The starting design was an antibody Fv that sat against a largely helical face of a DUF7793 domain-containing protein from Flavobacteriales.

Target sequence: MTELENEFIRFWVVDGILYSEFKCEVNIDLDMIQKIIEARHTISNNTNQYWVYDVKKVKAFPKECRDYVDIYGQDFLYGCAAIIDSHIQKFLFNTFLKLKKSKVPFQAFTNKEKAVEWLVEIKEKNDQA

Starting design: VH: QVQLQESGPGLVKPSETLSLTCTVSGFFGSGDRDHWVRQAPGKGLEWLGVISYSGHGIYNTPFTSRLTISVDTSKNQFSLKLSSVTAADTAVYYCARTNQSSFDHWGQGTLVTVSS VL: EIVLTQSPDFQSVTPKEKVTITCRASQSVNDKLHWYQQKPDQSPKLLIKHASTLESGIPSRFSGSGSGTDFTLTINSLEAEDAATYYCQQSQGSKQTFGQGTKLEIK

Modelled complex:
């Protein structure tokens, strides 16, 4: 499976990188985040992914959803690069950025090309180990 | 086979800290999460908390000021500390594991009595 | 906080009868509702997961149904060994809750 979507988000794989983007502007709630995680797990198919997560269309990310992601949202990942708008979304995803102590690298970018470069570097190190 | 085993003192004095350890044997898979649950004598099950990827606990609201859950990955153990205990904290304490959000493995439970 | 309310609190039943236990959530939990059996001096045992999926090794006389806020555990043709306390549990968010329990006794 190289692409999958639900009512909120679209996923696809290109050159060993998992991409996603929201289909419209959203305010995240628990139902939505659970379905997003379920979809990501489905396309991951029991393998770890390098994920470019475009969150520019996310307008709200409440604490209960951030807590859920902190517990349940990091399975099947080698790393995640979040694509944000530097002016609006930085504070919404501040808790997500603090997951530096997580099992996998997480970092926010305003430039998609730099995000992909960063993940490719991690992938190359993992492939050589 | 996953097995969980609670250990710690069975008697704790009021105002002191209740401290328990859960030793986990067997495979720890993707989607597994470890929790503490308790049951006062003759009462129902009460969820206490779970530990996050970042090592922070997510605790049931009444316990946020008194409860600490921590993990020692080198020993395959996770622990519970509940401070300032009263008789209301007398209960059987279980460690338990969820897989895909249902509790499919439970320890045998250990009774902790809070008494002078 | 999501509150789960079970009904009844207690029921005394004759073997081979059909038993229905309900669990009502204070807000939607979708299908994130699970059922447990606990016999005296034992740890809880998972019966039904995700509202309706029977756990491996559980007798087929147990079944679950519902979604959203209203859920049912059914025991078709009760056996004497089914005397126990039954709990529902929700996992909709990061915080879990259990229902208050339903105690079944056999006459």
């Amino acid at each position: 499976m190289t692409e999958l979507e639900n009512e909120f988000i679209r996923f696809w794989v290109v050159d060993g990188i998992l991409y996603s983007e929201f289909k419209c502007e959203v305010n995240i709630d628990l139902d939505m985040i659970q379905k997003i995680i379920e979809a990501r797990h489905t396309i991951s198919n029991n393998t770890n992914q390098y994920w470019v997560y475009d969150v520019k269309k996310v307008k709200a990310f409440p604490k209960e959803c951030r807590d859920y992601v902190d517990i349940y949202g990091q399975d099947f990942l080698y790393g995640c690069a979040a694509i944000i708008d530097s002016h609006i979304q930085k504070f919404l995803f501040n808790t997500f950025l603090k997951l530096k102590k997580s099992k996998v690298p997480f970092q926010a970018f305003t430039n998609k090309e730099k995000a992909v470069e960063w993940l490719v570097e991690i992938k190359e190190k993992n492939d050589q180990a | 086979q996953v097995q969980l085993q609670e250990s710690g003192p069975g008697l704790v004095k009021p105002s002191e800290t209740l401290s328990l350890t859960c030793t986990v044997s067997g495979f720890f898979g993707s989607g597994d999460r470890d929790h503490w649950v308790r049951q006062a004598p003759g009462k129902g099950l009460e969820w206490l908390g779970v530990i996050s990827y970042s090592g922070h606990g997510i605790y049931n609201t009444p316990f946020t000021s008194r409860l600490t859950i921590s993990v020692d990955t080198s020993k395959n153990q996770f622990s519970l500390k509940l401070s300032s205990v009263t008789a209301a904290d007398t209960a059987v304490y279980y460690c338990a594991r969820t897989n895909q959000s249902s509790f499919d493995h439970w320890g045998q439970g250990t009774l902790v009595t809070v008494s002078s | 906080e999501i509150v789960l309310t079970q009904s009844p609190d207690f029921q005394s039943v004759t073997p081979k009868e059909k038993v229905t236990i309900t669990c009502r959530a204070s807000q939607s939990v979708n299908d994130k509702l699970h059922w447990y059996q606990q016999k005296p001096d034992q740890s809880p045992k998972l019966l039904i997961k995700h509202a309706s999926t029977l756990e491996s090794g559980i007798p087929s006389r147990f079944s679950g149904s519902g979604s959203g806020t209203d859920f049912t555990l059914t025991i078709n043709s009760l056996e004497a060994e089914d005397a126990a306390t039954y709990y529902c549990q929700q996992s909709q968010g990061s915080k879990q809750t259990f229902g208050q329990g339903t105690k079944l006794e056999i006459k």

Binder residues are marked HC (heavy chain) or LC (light chain) and numbered sequentially along each chain; unmarked residues belong to the target. All structures and binding effects were computed and would need experimental confirmation.

The interface centred on target Ile71, which lay against HC Arg33, HC Val50, HC Tyr53 and HC Ile58. HC Arg33 also hydrogen-bonded to its backbone and formed a salt bridge with Asp75, while HC Ser52 and HC Ser54 bonded to Asp70. LC Asn30 and LC Gln92 bonded to Asp31 and Gln34, respectively. This design was the first template, replaced only when a mutant was predicted to improve on it.

For HC V50M, HC I58K and LC Q92T, the prediction was greatly reduced binding. No reliable pose emerged. Both HC positions had touched Ile71, where longer or charged side chains may have fitted poorly.

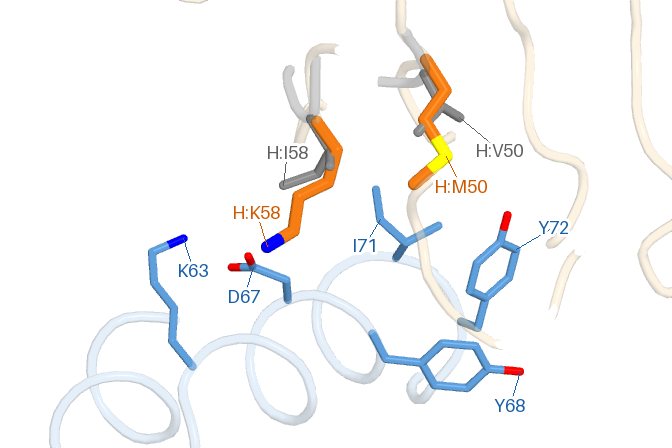
HC I58K and V50M overlaid on the template pose near Asp67 and Ile71, with old side chains gray, new ones orange and target residues blue. Throughout, dashed lines are the polar contacts of just the one model drawn; only those that persist from model to model count as bonds in the text.

With HC S54N, H56F and G57T, the model expected binding to rise. HC His56 had made no steady contact, whereas the phenylalanine lay against Asp70, Gln74, Lys100 and Ser102, plausibly burying more surface. HC Asn54 traded the Asp70 bond for contact with Lys103, and HC Thr57 made no lasting contact. Elsewhere, HC Ser52 lost its Asp70 bond and LC Gln96 gained one to Tyr72. This mutant became the template.

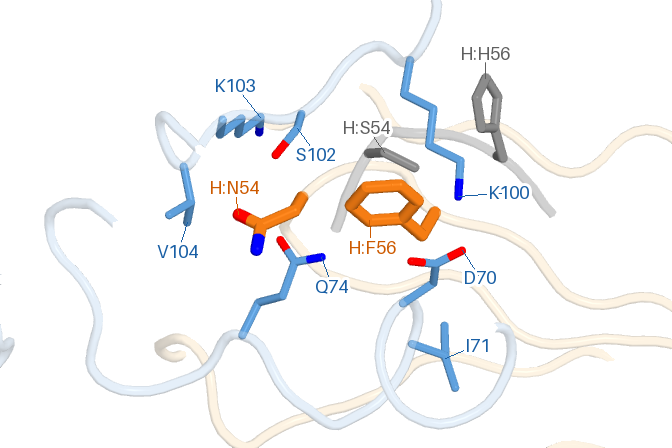
HC S54N and H56F near Asp70, Gln74 and Lys103, with the old binder overlaid on the new pose.

HC G31K, HC N54V and LC S94N meant, in short, much worse predicted binding. The mutant could not be placed with confidence. The replaced residues had lain by Asp75, Lys103 and Asp67/Tyr68, respectively, so any of these sites might have been disturbed.

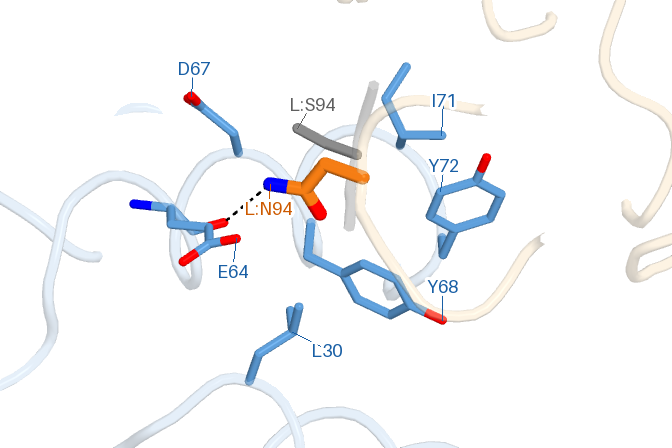
LC S94N near Asp67 and Tyr68.

HC V50T, I51L and Y53H, within CDR-H2, were predicted to disfavor binding strongly. No dependable structure resulted. Threonine may have brought an unwelcome hydroxyl beside hydrophobic Ile71, or histidine may have upset the contact between HC Tyr53 and Lys103.

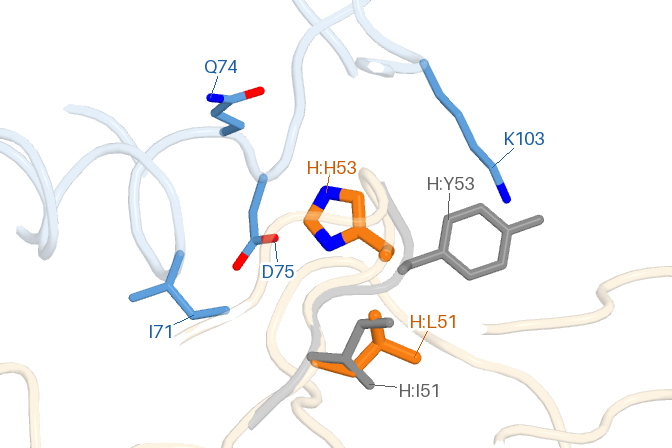
HC Y53H and I51L overlaid on the template pose near Ile71 and Lys103.

The predicted effect of HC S30T, R33W and N54K was a large loss of binding. The pose was uncertain, but tryptophan could not have kept the salt bridge to Asp75, and a lysine beside Lys103 might have been repelled.

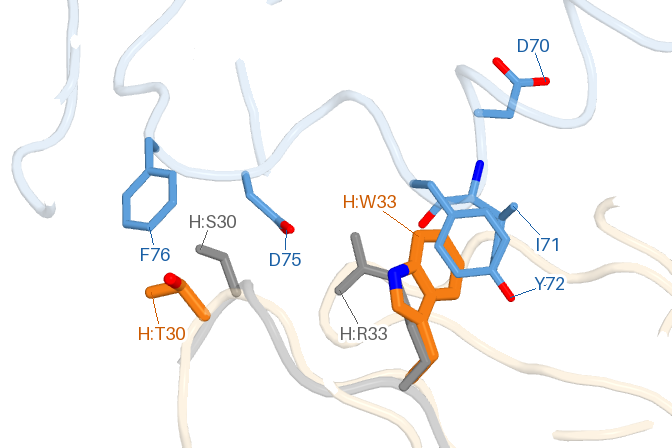
HC R33W and S30T overlaid on the template pose near Ile71 and Asp75.

For HC N54W with LC S91I and G93V, the model expected binding to fall sharply. It found no convincing pose. Each substitution added bulk, suggesting crowding near Lys103 or where CDR-L3 had grazed Gln34 and Tyr68.

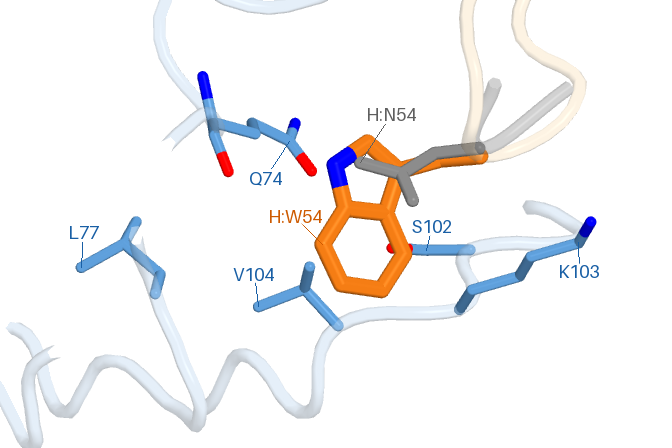
HC N54W overlaid on the template pose near Gln74 and Lys103.

In brief, HC S52G, Y53F and I58V gave far worse computed binding. The complex could not be modelled reliably. Valine offered less surface to Asp67 and Ile71 than isoleucine had, and glycine may have loosened the loop that held HC Tyr53 against Lys103.

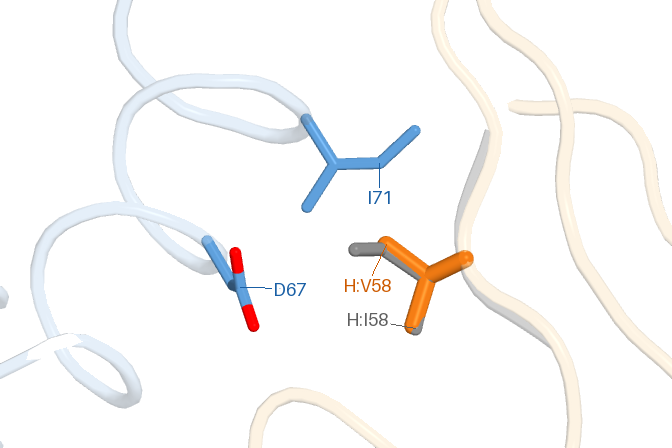
HC I58V overlaid on the template pose beside Asp67 and Ile71.

HC R33H with LC Q92S and Q96W had a roughly neutral influence on predicted binding. In a shifted pose, histidine lost the Asp75 salt bridge but bonded to the backbone of Asp70 and Ile71. LC Ser92 lost the Gln34 bond, and LC Trp96 replaced a hydrogen bond to Tyr72 with packing. A new salt bridge between HC Asp32 and Lys103 may have helped offset the losses. The template was kept.

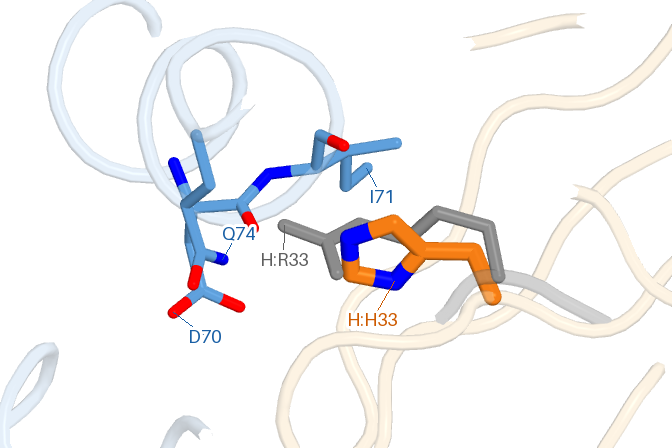
HC R33H near Asp70 and Ile71, with the old binder overlaid on the new pose.

For HC S52N, I58Y and S101N, the prediction was greatly enhanced binding. HC Ser52 had only brushed Ile71, but the longer asparagine hydrogen-bonded to the backbone of Asp70 and Ile71. HC Tyr58 kept the contacts with Asp67 and Ile71 using a broader side chain, and HC Asn101 just reached Tyr68 and Tyr72. HC Asn54 gained a bond to Ser102 and HC Phe56 reached Lys98 and Lys101, although LC Gln96 lost its Tyr72 bond. Together, the substitutions apparently seated CDR-H2 better, and this mutant became the template.

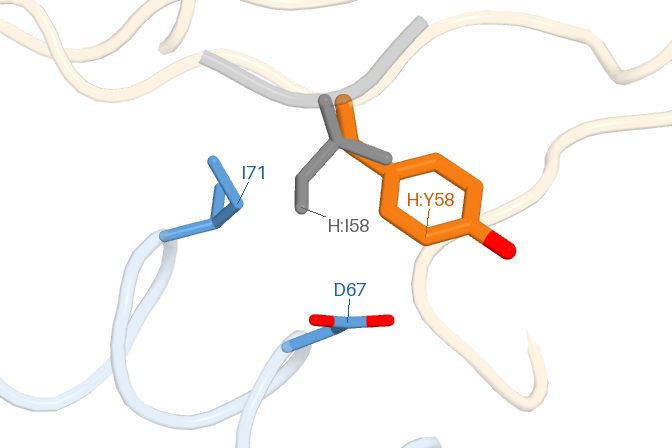
HC I58Y beside Asp67 and Ile71.

With HC Y53S, N54S and Y58I, binding was expected to drop steeply. No trustworthy pose was obtained. Serine may have been too short to maintain the bonds from HC Asn54 to Gln74 and Ser102, and the ring over Asp67 and Ile71 was also removed.

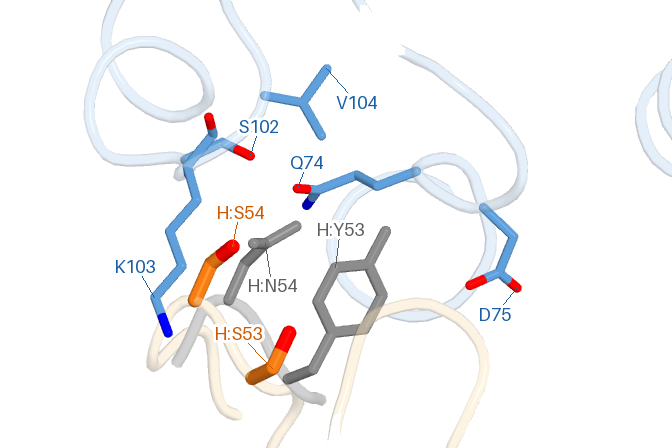
HC N54S and Y53S overlaid on the template pose near Gln74, Ser102 and Lys103.

HC Y53S, T57A and N101P amounted to little predicted change. All the replaced residues had touched the target only lightly. HC Ser53 bonded to Lys103 through its backbone, HC Ala57 still grazed Ile71, and HC Pro101 made no steady contact. The template was retained, but tolerance of HC Y53S here suggested that the preceding loss owed more to HC N54S or Y58I.

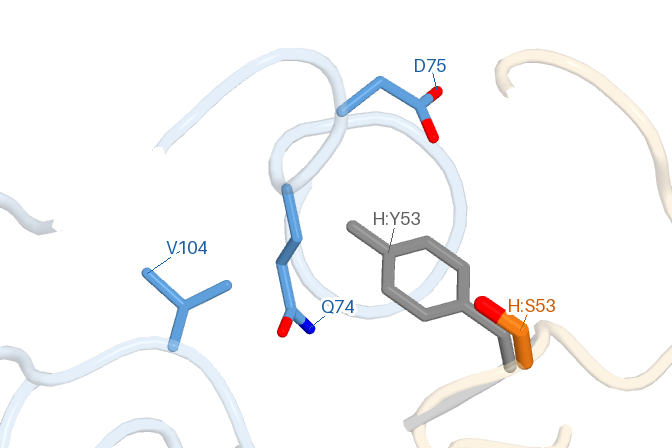
HC Y53S near Gln74 and Asp75.

HC R33Q, N54S and Y58S were computed to weigh heavily against binding. There was no reliable structure to inspect, but the substitutions removed the charge facing Asp75, the amide bonding to Gln74 and Ser102, and the ring covering Ile71, any of which might have mattered.

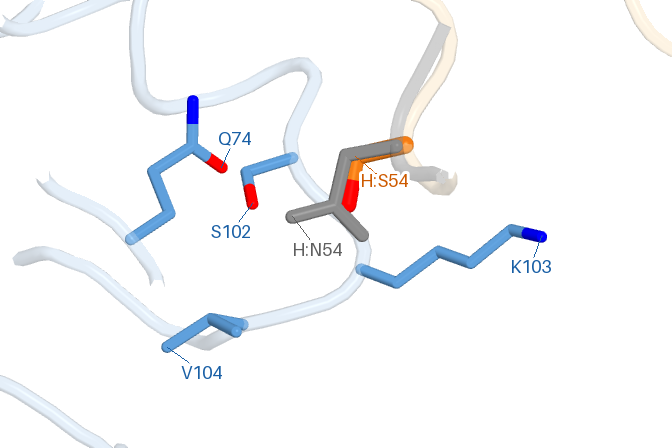
HC N54S overlaid on the template pose near Gln74 and Ser102.

The predicted effect of HC Y53T, HC F56M and LC S91T was much weaker binding. Both threonines remained marginal to the interface. Methionine lost the phenylalanine's contacts with Gln74, Lys98 and Leu99, and HC Asn54 lost its Ser102 bond, suggesting that a flexible chain filled this site less well than a flat ring.

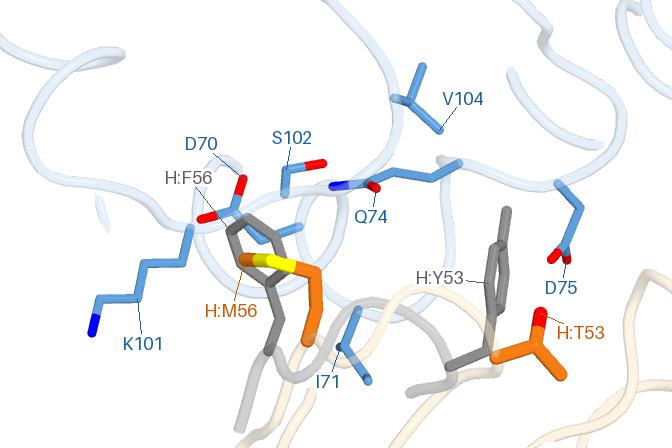
HC F56M and Y53T near Asp70, Gln74 and Ser102.

For HC G31K, HC V50Y and LC Q92T, the model expected binding to fall greatly. The binder adopted a different pose, with HC Tyr50 on Asp75 instead of Ile71 and HC Lys31 without a steady partner. LC Thr92 left Gln34 and skimmed His41 and Thr42. Tyrosine was perhaps too large for the space valine had occupied.

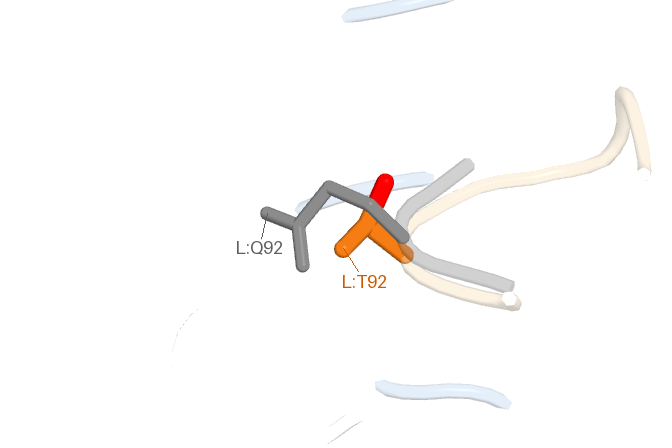
LC Q92T, with the old binder overlaid on the new pose and no target residue near enough to draw.

HC F56Y with LC N30S and K32Q gave, in short, far worse modelled binding. The substituted LC positions still only brushed Asp31 and Gln34. Tyrosine touched Asp70 and Lys100 but lost the rest of the phenylalanine's contacts, possibly because its hydroxyl was hard to bury. The bonds from HC Asn54 to Ser102 and LC Gln92 to Gln34 also disappeared.

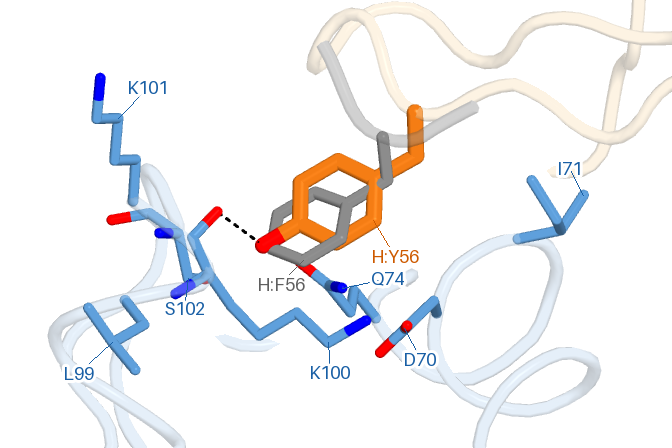
HC F56Y near Asp70, Leu99 and Lys100.

HC N52P, HC F56S and LC S91G were predicted to disfavor binding severely. No credible pose was found. Proline lacked the amide that had bonded to the Asp70 and Ile71 backbone, and serine probably left the phenylalanine's site largely empty.

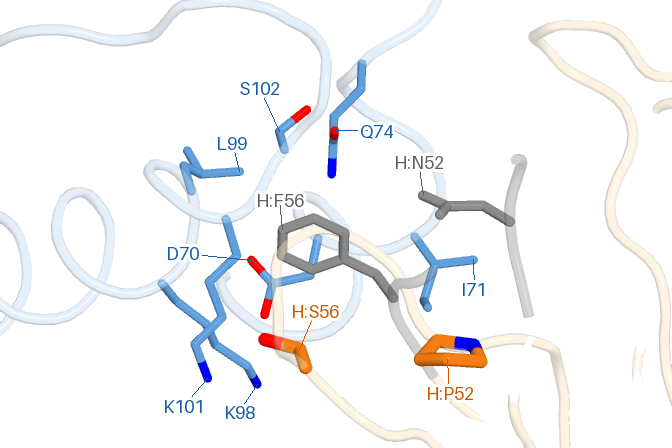
HC F56S and N52P overlaid on the template pose near Asp70, Ile71 and Leu99.

The best design overall carried HC S52N, S54N, H56F, G57T, I58Y and S101N. It had a confidently modelled interface and was predicted to bind far better than the starting design.

Final design: VH: QVQLQESGPGLVKPSETLSLTCTVSGFFGSGDRDHWVRQAPGKGLEWLGVINYNGFTYYNTPFTSRLTISVDTSKNQFSLKLSSVTAADTAVYYCARTNQNSFDHWGQGTLVTVSS VL: EIVLTQSPDFQSVTPKEKVTITCRASQSVNDKLHWYQQKPDQSPKLLIKHASTLESGIPSRFSGSGSGTDFTLTINSLEAEDAATYYCQQSQGSKQTFGQGTKLEIK

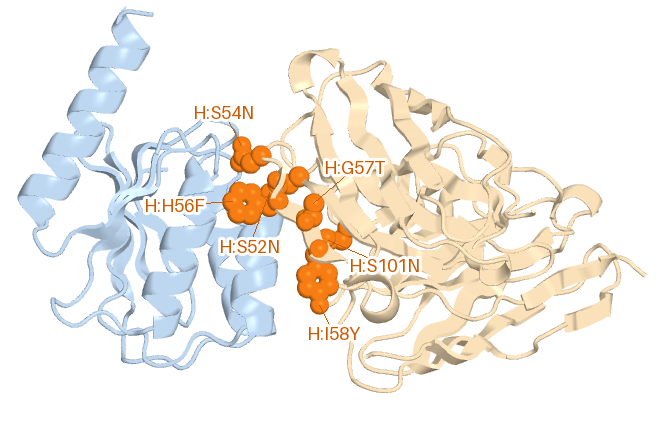
The final complex, with the target pale blue, the binder pale orange and side chains differing from the start as orange spheres.

The predictions favored a binder that surrounded Ile71 and extended CDR-H2 towards Lys98 through Lys103. Packing came from a compact hydrophobic HC Val50, an aromatic HC Tyr58 over Asp67 and Ile71, and the nonpolar ring of HC Phe56 among Asp70, Gln74 and Leu99. Amides suited the polar sites, with HC Asn52 bonding to the Asp70 and Ile71 backbone and HC Asn54 to Gln74 and Ser102. HC Arg33 paired with Asp75, although histidine was tolerated in one shifted pose, and the backbone of LC Gln92 held Gln34. HC positions 53, 57 and 101 appeared more permissive.

The predictions disfavored mutants that enlarged HC Val50 or made it polar, replaced HC Phe56 with a flexible, small or hydroxylated side chain, shortened HC Tyr58, or removed either CDR-H2 amide. Because substitutions always came in groups, each of these preferences remained an inference.